# Substitutions in a minibinder against a diphthamide synthase domain-containing protein

The site on this Bacteroidota diphthamide synthase domain-containing protein mixes aromatic and aliphatic side chains with loops rich in amides and charges. A binder has to cover the nonpolar surface without stripping water from polar groups that it cannot pair.

The target sequence, possibly one domain of the protein, is: MKKAVVLWTGGKDSALAYFELKDKYNIEKFVTFVPKIDKDFVAHPVELMKAQSSSIGIHHEFVKIGEPFKEGYIDAMAQLQKEGIEVVITGDISTINDQPNFIEECCKGLLEIDMPLWEYDRRALLDKFIEHNFEILISLSYKKDFEHHITGRKLNAELVEELKVLQDKTGIDPCGENGEYHTNVLDAPYFNNKINLGFSVEEKEQYHSIKIEKIESEVK

The starting 64-residue minibinder is: MSEEERKKIVEELMKMSPEELRDELIEWYGDGGMQIYGRYYDPEKKEVNLTPDDLEQNFFSRFR

A model of the two together, with the target as the first chain:
């Protein structure tokens, strides 16, 4: 089996991509790209991502990307190739702004890319999370897309149905691929422990987000 | 959020320095923000080559 890495974001898409491909490749580690400058990620906190990889029991590397970022990404892909990595797995679902996939561009001539969710039916993707008992927290939602915010809810069958109805009414992307919401995975079939998160909800000008107060691991 | 509110936000983003926009994108989107910035930043000119339409699509959509 080819040696691969998953580009781990902490959200549902990278978590599902890993689930789909974990038996196809020798997945050596998760990789998360972070800036060399000290910057917080609002939607996908690094501390939570570390708890996720610990709960899964997989090595997780946080790779610092120097500026200019495009060249920094290319250098990171070259370093992965040098380490014997052959494939980069991403949870990307579609083009953004009709541009080629950025990671694919950075991998060209260095690594293969595998995007198992690419152009998959949005509603069917949501059903997969329910079918496979993923526990997914809505960690950020934009006010423009919801009459009542969904931050702090779980992406359960009830919310999935609400998103499908809202898509029919307003044309939102029910998977949040147009930025409607962000997610963090707390449990999946391949987690050895699930994550219990203590949080409050903060309101900002354009969105609501969680503020993490406590991260705990629970044996399943 | 109305179309008018989105346009006002885009206008504010267009006034930012490259470094301010970089920091805003990273704060909102993490790695996705780094990718957006990396795609549109021209290191020779030290400019961010985003149009208002590009900004609207990238800033109001998840780049992952």
């Amino acid at each position: 089996m080819k040696k691969a890495v998953v580009l781990w974001t902490g959200g549902k898409d990278s978590a599902l991509a890993y689930f789909e491909l974990k038996d196809k490749y020798n997945i050596e580690k998760f990789v998360t790209f972070v800036p060399k400058i000290d910057k917080d990620f609002v939607a996908h906190p690094v501390e939570l991502m570390k708890a996720q990889s610990s709960s899964i029991g997989i090595h997780h590397e946080f790779v610092k990307i120097g500026e200019p970022f495009k060249e920094g990404y290319i250098d990171a892909m070259a370093q992965l190739q040098k380490e014997g990595i052959e494939v980069v797995i991403t949870g990307d679902i579609s083009t953004i702004n009709d541009q080629p996939n950025f990671i694919e561009e950075c991998c060209k001539g260095l690594l293969e890319i595998d995007m198992p969710l690419w152009e998959y039916d949005r509603r069917a993707l949501l059903d997969k999370f329910i079918e496979h008992n993923f526990e997914i927290l809505i960690s950020l939602s934009y006010k423009k897309d919801f009459e009542h915010h969904i931050t702090g809810r779980k992406l359960n069958a009830e919310l999935v149905e609400e998103l499908k109805v809202l898509q029919d009414k307003t044309g939102i992307d029910p998977c949040g691929e147009n930025g409607e919401y962000h997610t963090n995975v707390l449990d999946a079939p391949y987690f050895n422990n699930k994550i219990n998160l203590g949080f409050s909800v903060e309101e900002k000008e354009q969105y609501h987000s969680i503020k993490i107060e406590k991260i705990e691991s629970e044996v399943k | 959020m109305s179309e008018e509110e989105r346009k006002k936000i885009v206008e504010e983003l267009m006034k930012m320095s490259p470094e301010e926009l970089r920091d805003e994108l990273i704060e909102w989107y993490g790695d996705g923000g780094m990718q957006i910035y990396g795609r549109y930043y021209d290191p020779e000119k030290k400019e961010v080559n985003l149009t208002p339409d590009d900004l609207e699509q990238n800033f109001f959509s998840r780049f992952r």

All structures and binding outcomes here are computational estimates, and none has been measured. Each design is compared with its parent, the best design so far, and substitutions always refer to the binder.

## E27Y

E27Y is predicted to impair binding severely. In the parent, E27 on helix 2 lies against target V42; with tyrosine, the binder cannot be placed reliably. The ring may be too bulky here, and glutamate stays.

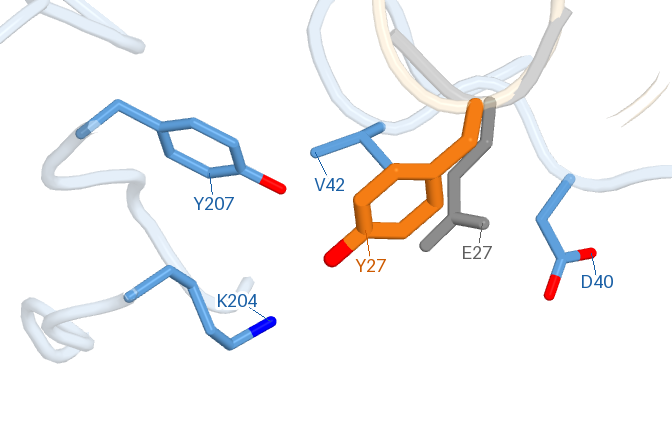
E27Y overlaid on the parent's pose, with the old side chain gray, the new one orange, and target D40, V42, K204 and Y207 blue. Only one of the repeated predictions is pictured each time, with dashes for its possible hydrogen bonds; some don't hold up in repeat predictions, and the text doesn't count them.

## Y29R

Y29R scores level with the parent. The tyrosine only grazes target Y142 and H182, and arginine just reaches target G179, so neither seems to contribute much. Binder I26 loses its contact with target P35, and binder D31 its hydrogen bond to target Y73, at no evident net cost. The substitution is not kept.

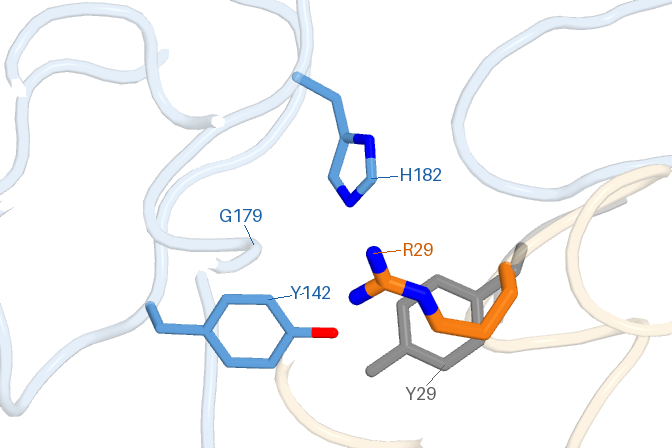
Y29R beside target Y142, G179 and H182.

## F63Q

The predicted effect of F63Q is strongly negative. F63, in the binder's C-terminal loop, rests against target I96 and F102, while the glutamine variant has no dependable pose. Losing that hydrophobic contact may be the cause, at least in this parent, which is retained.

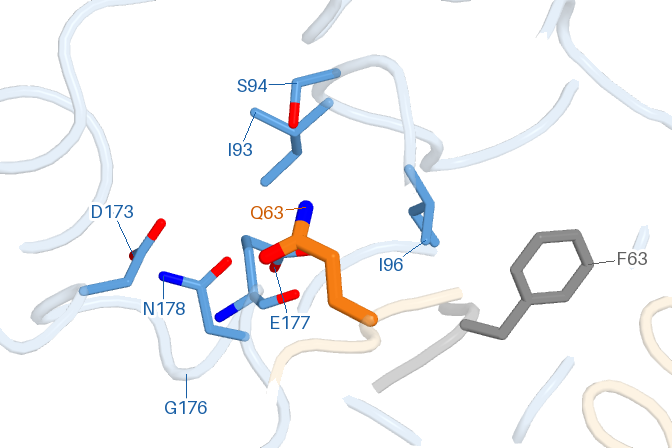
F63Q overlaid on the parent's pose, with target I93, S94, I96, D173, G176, E177 and N178.

## W28K

W28K scores far below the parent and is dropped. The indole on helix 2 lies against target Y142, Q206 and Y207, and with lysine no convincing complex emerges. A flexible cation is probably a poor replacement for a flat ring beside these tyrosines.

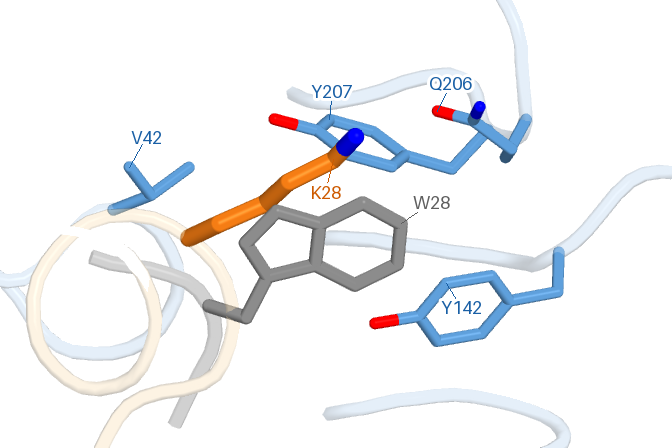
W28K overlaid on the parent's pose, with target V42, Y142, Q206 and Y207.

## W28H/Q57R/F63R

W28H/Q57R/F63R is predicted to bind better and becomes the parent. H28 gives up target Q206 and Y207 but stays against target Y142 and hydrogen-bonds to it, while its backbone bonds to target H182. On helix 4, R57 keeps the glutamine's contact with target N97 and adds a salt bridge to target D98.

R63 leaves target I96 and F102 without finding a lasting partner, so phenylalanine is dispensable in this setting. The new polar interactions may compensate, though no single substitution can be credited.

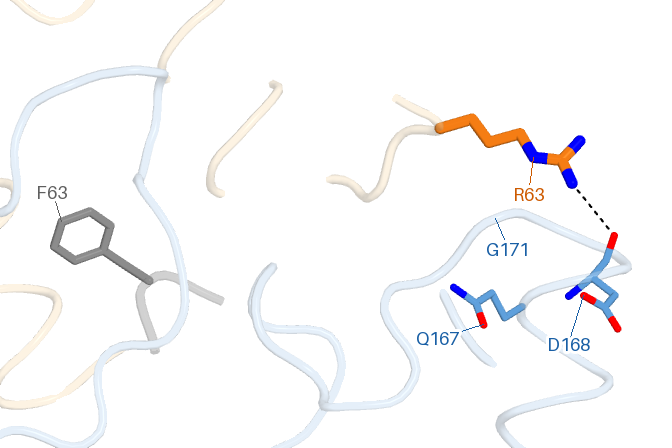
F63R, with the old binder overlaid on the new pose, near target Q167, D168 and G171.

## I26T/Y40D

I26T/Y40D is predicted to destabilize the complex greatly and is discarded. Binder I26 nestles among target P35, K39, F41 and F69, and binder Y40 hydrogen-bonds to target N97. The variant has no trustworthy pose. Threonine offers less nonpolar surface, and aspartate lacks tyrosine's reach, so either could be responsible.

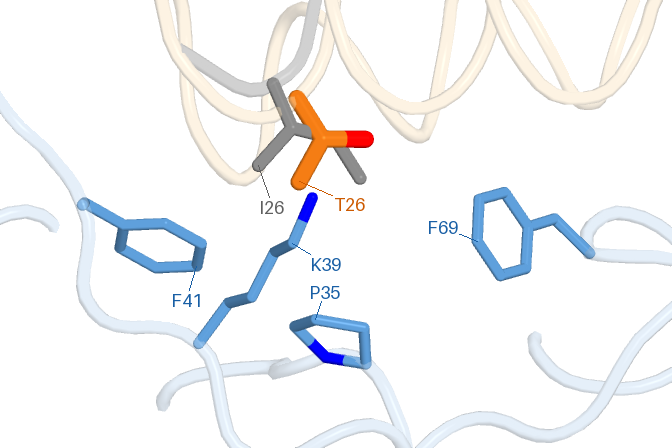
I26T among target P35, K39, F41 and F69.

## E27Q/R63T

E27Q/R63T scores above the parent, and both substitutions carry forward. E27 hydrogen-bonds to target Y207 in the parent, whereas Q27 only brushes target K39 and V42. Neither residue at binder position 63 holds a persistent contact. Binder D54 settles against target N97, but the hydrogen bonds from binder H28 and D31 to target Y142 and Y73, respectively, disappear. Two charges are removed, yet the contacts do not explain the gain.

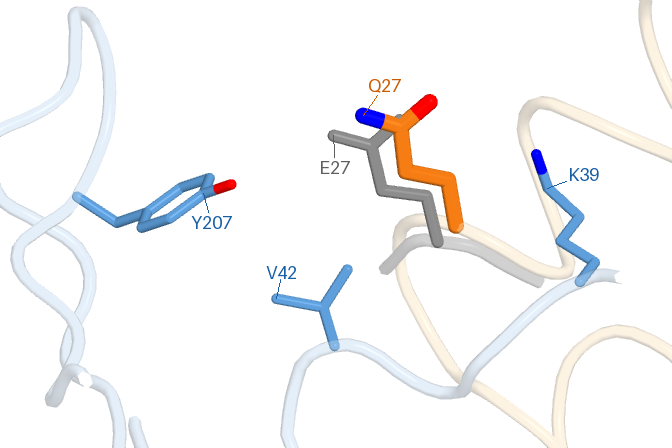
E27Q with target K39, V42 and Y207.

## H28F

H28F is predicted to bind much worse, so histidine stays. The ring exchanges target Y142 for Y207. Elsewhere, binder R57 loses its salt bridge to target D98 and binder M34 leaves target F41, although binder D31 and D54 gain hydrogen bonds to target Y73 and N97. The penalty may reflect this wider rearrangement more than the ring itself.

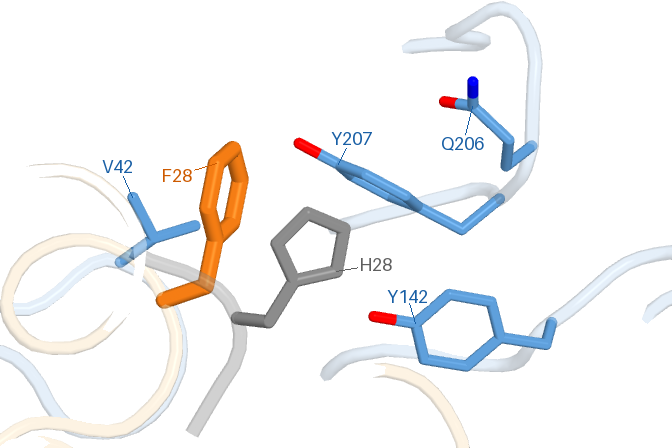
H28F with target V42, Y142, Q206 and Y207.

## L50F/D54Y/N58Q

L50F/D54Y/N58Q has a large negative predicted effect and is set aside. All three positions lie near target N97: F50 loses leucine's glancing contact, Y54 lies against it as aspartate does, and Q58 preserves the amide hydrogen bond. Binder Y40 loses its bond to that asparagine and binder M34 leaves target F41, while binder D31 regains target Y73. Three larger side chains may crowd this target loop, but their effects cannot be separated.

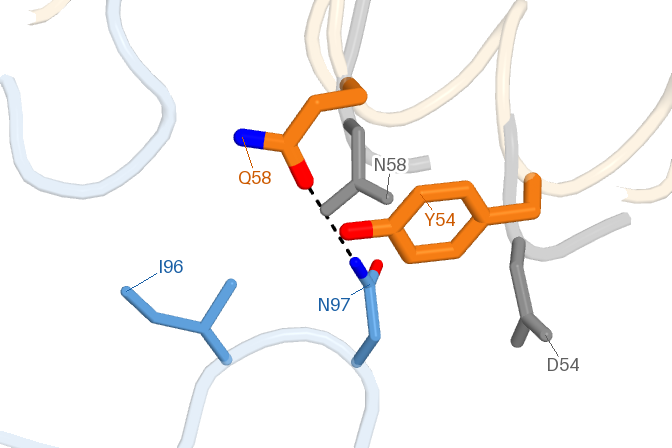
N58Q and D54Y beside target I96 and N97.

## R57K/S61K

R57K/S61K scores far below the parent, which stands. K57 still touches target N97 but lacks arginine's salt bridge to target D98. K61 trades serine's hydrogen bond to target D145 for contact with target I96.

The pose shifts, separating binder M34 from target F41 and breaking the bond from binder N58 to target N97. New hydrogen bonds from binder D31 and D54 apparently do not compensate, and either lysine could drive the movement.

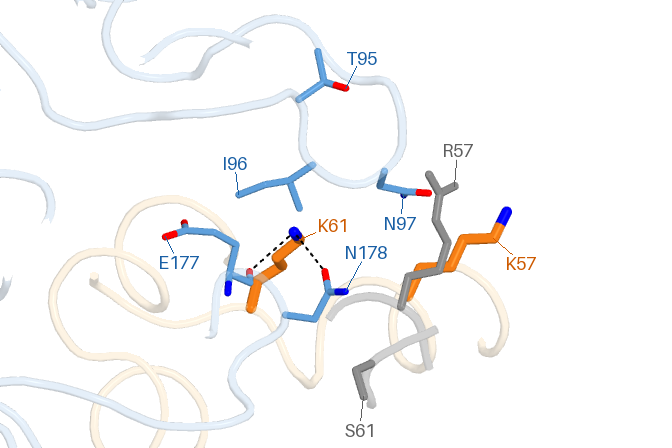
S61K and R57K, with the old binder overlaid on the new pose, near target T95, I96, N97, E177 and N178.

## M34W

M34W is predicted to impair binding sharply and is not kept. Methionine on helix 3 fills a hydrophobic pocket of target V34, P35, F41, I65, F69 and Y73. With tryptophan the binder's placement becomes uncertain, suggesting that a rigid indole cannot fit where the slender, flexible thioether does.

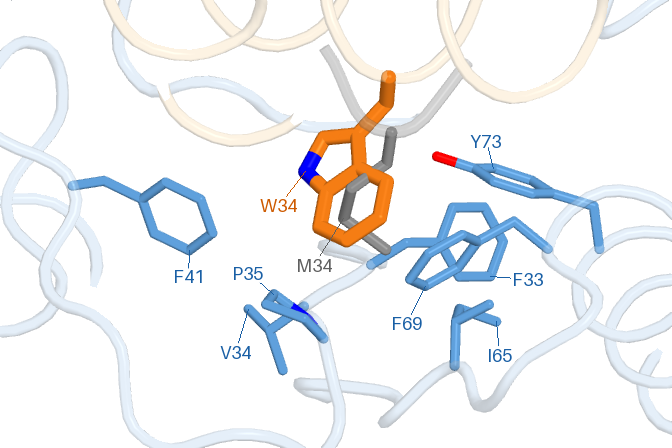
M34W among target F33, V34, P35, F41, I65, F69 and Y73.

## G30L

G30L is predicted to destabilize the complex severely, so glycine remains. It sits between binder helices 2 and 3, just within reach of target F41, and leucine yields no reliable arrangement. So slight a contact explains little; the turn may need glycine's backbone freedom or lack room for a large side chain.

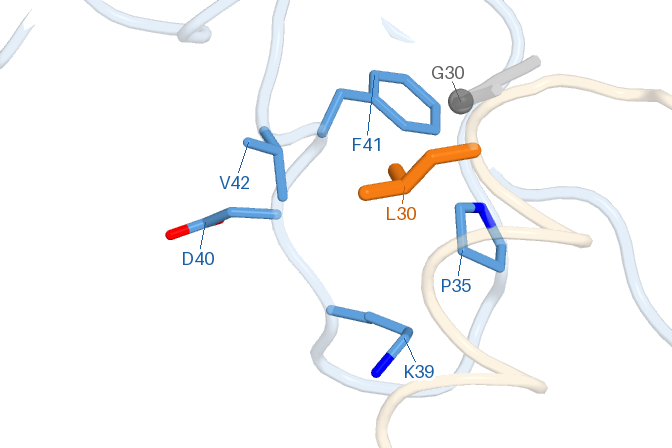
G30L overlaid on the parent's pose, with target P35, K39, D40, F41 and V42.

## N58L

N58L is predicted to improve binding and joins the parent. Leucine replaces the hydrogen bond to target N97 with close packing, while binder D54 switches from packing to hydrogen bonding with the same residue. Binder S61 loses its bond to target D145. The gain belongs to this one substitution, perhaps because leucine shelters the target's amide while aspartate satisfies it.

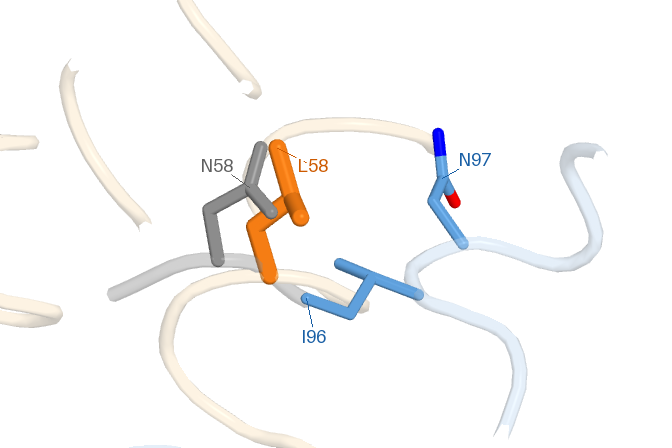
N58L beside target I96 and N97.

## H28F in the N58L background

Here H28F scores about the same as the parent and is not adopted. Phenylalanine keeps the contact with target Y142 and the backbone hydrogen bond to target H182. It loses histidine's bond to the backbone of target N178 but touches target K144 and G179, plausibly an even trade. Unlike in the earlier H28F design, the ring stays on target Y142, which may explain the different outcome.

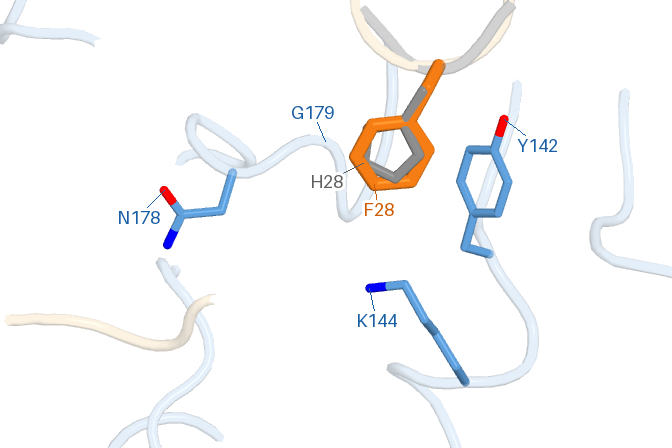
H28F with target Y142, K144, N178 and G179.

## F60N/S61Q

The predicted effect of F60N/S61Q is roughly neutral, and the parent is unchanged. N60 loses the phenyl ring's contact with target K144, and Q61 merely skims target N178, to which serine hydrogen-bonds. Binder M1 now touches target K144 and binder R62 bonds to that lysine's backbone, possibly offsetting the losses.

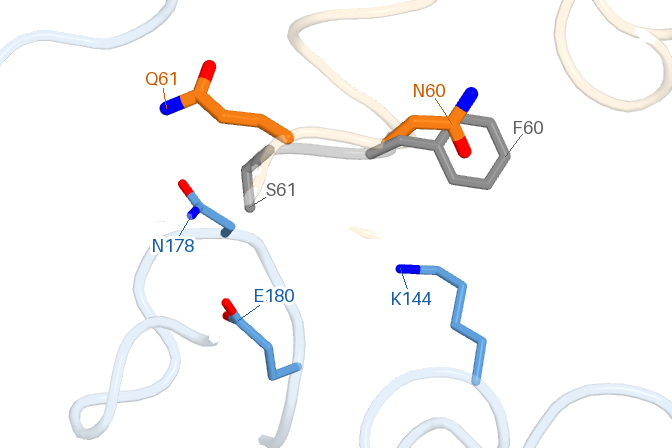
S61Q and F60N near target K144, N178 and E180.

## E27Q/W28H/Q57R/N58L/F63T

The best design overall carries these five substitutions and is predicted to bind far better than the start, with a confidently modelled interface.

Its sequence is: MSEEERKKIVEELMKMSPEELRDELIQHYGDGGMQIYGRYYDPEKKEVNLTPDDLERLFFSRTR

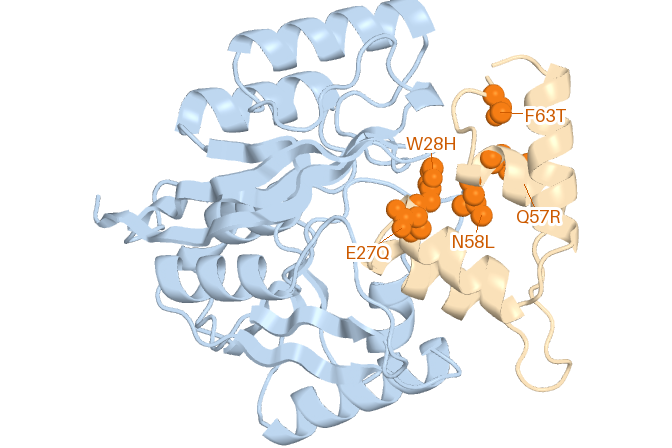
The whole final complex, with the target pale blue, the binder pale orange and side chains that differ from the start as orange spheres.

The predictions favor a hydrophobic center, with flexible binder M34 in the pocket lined by target F41, F69 and Y73, aliphatic binder I26 alongside, and glycine at the intervening turn. Binder position 28 does well with a ring that stays against target Y142, and histidine can add a hydrogen bond there. Around target N97, the favored arrangement combines binder L58 with hydrogen bonds from binder Y40 and D54. Binder R22, R39 and R62 form modelled salt bridges to target E67, E105 and D145, although no substitution tests them. Binder Q27, R57 and T63 are supported only in combinations.

The predictions argue against tyrosine at binder position 27, lysine at 28, leucine at 30 and tryptophan at 34. They also disfavor I26T/Y40D, lysines together at 57 and 61, and enlarging several side chains around target N97 at once. The binder's C-terminal loop tolerates change in some backgrounds, but replacing F63 with glutamine alone carries a large predicted cost.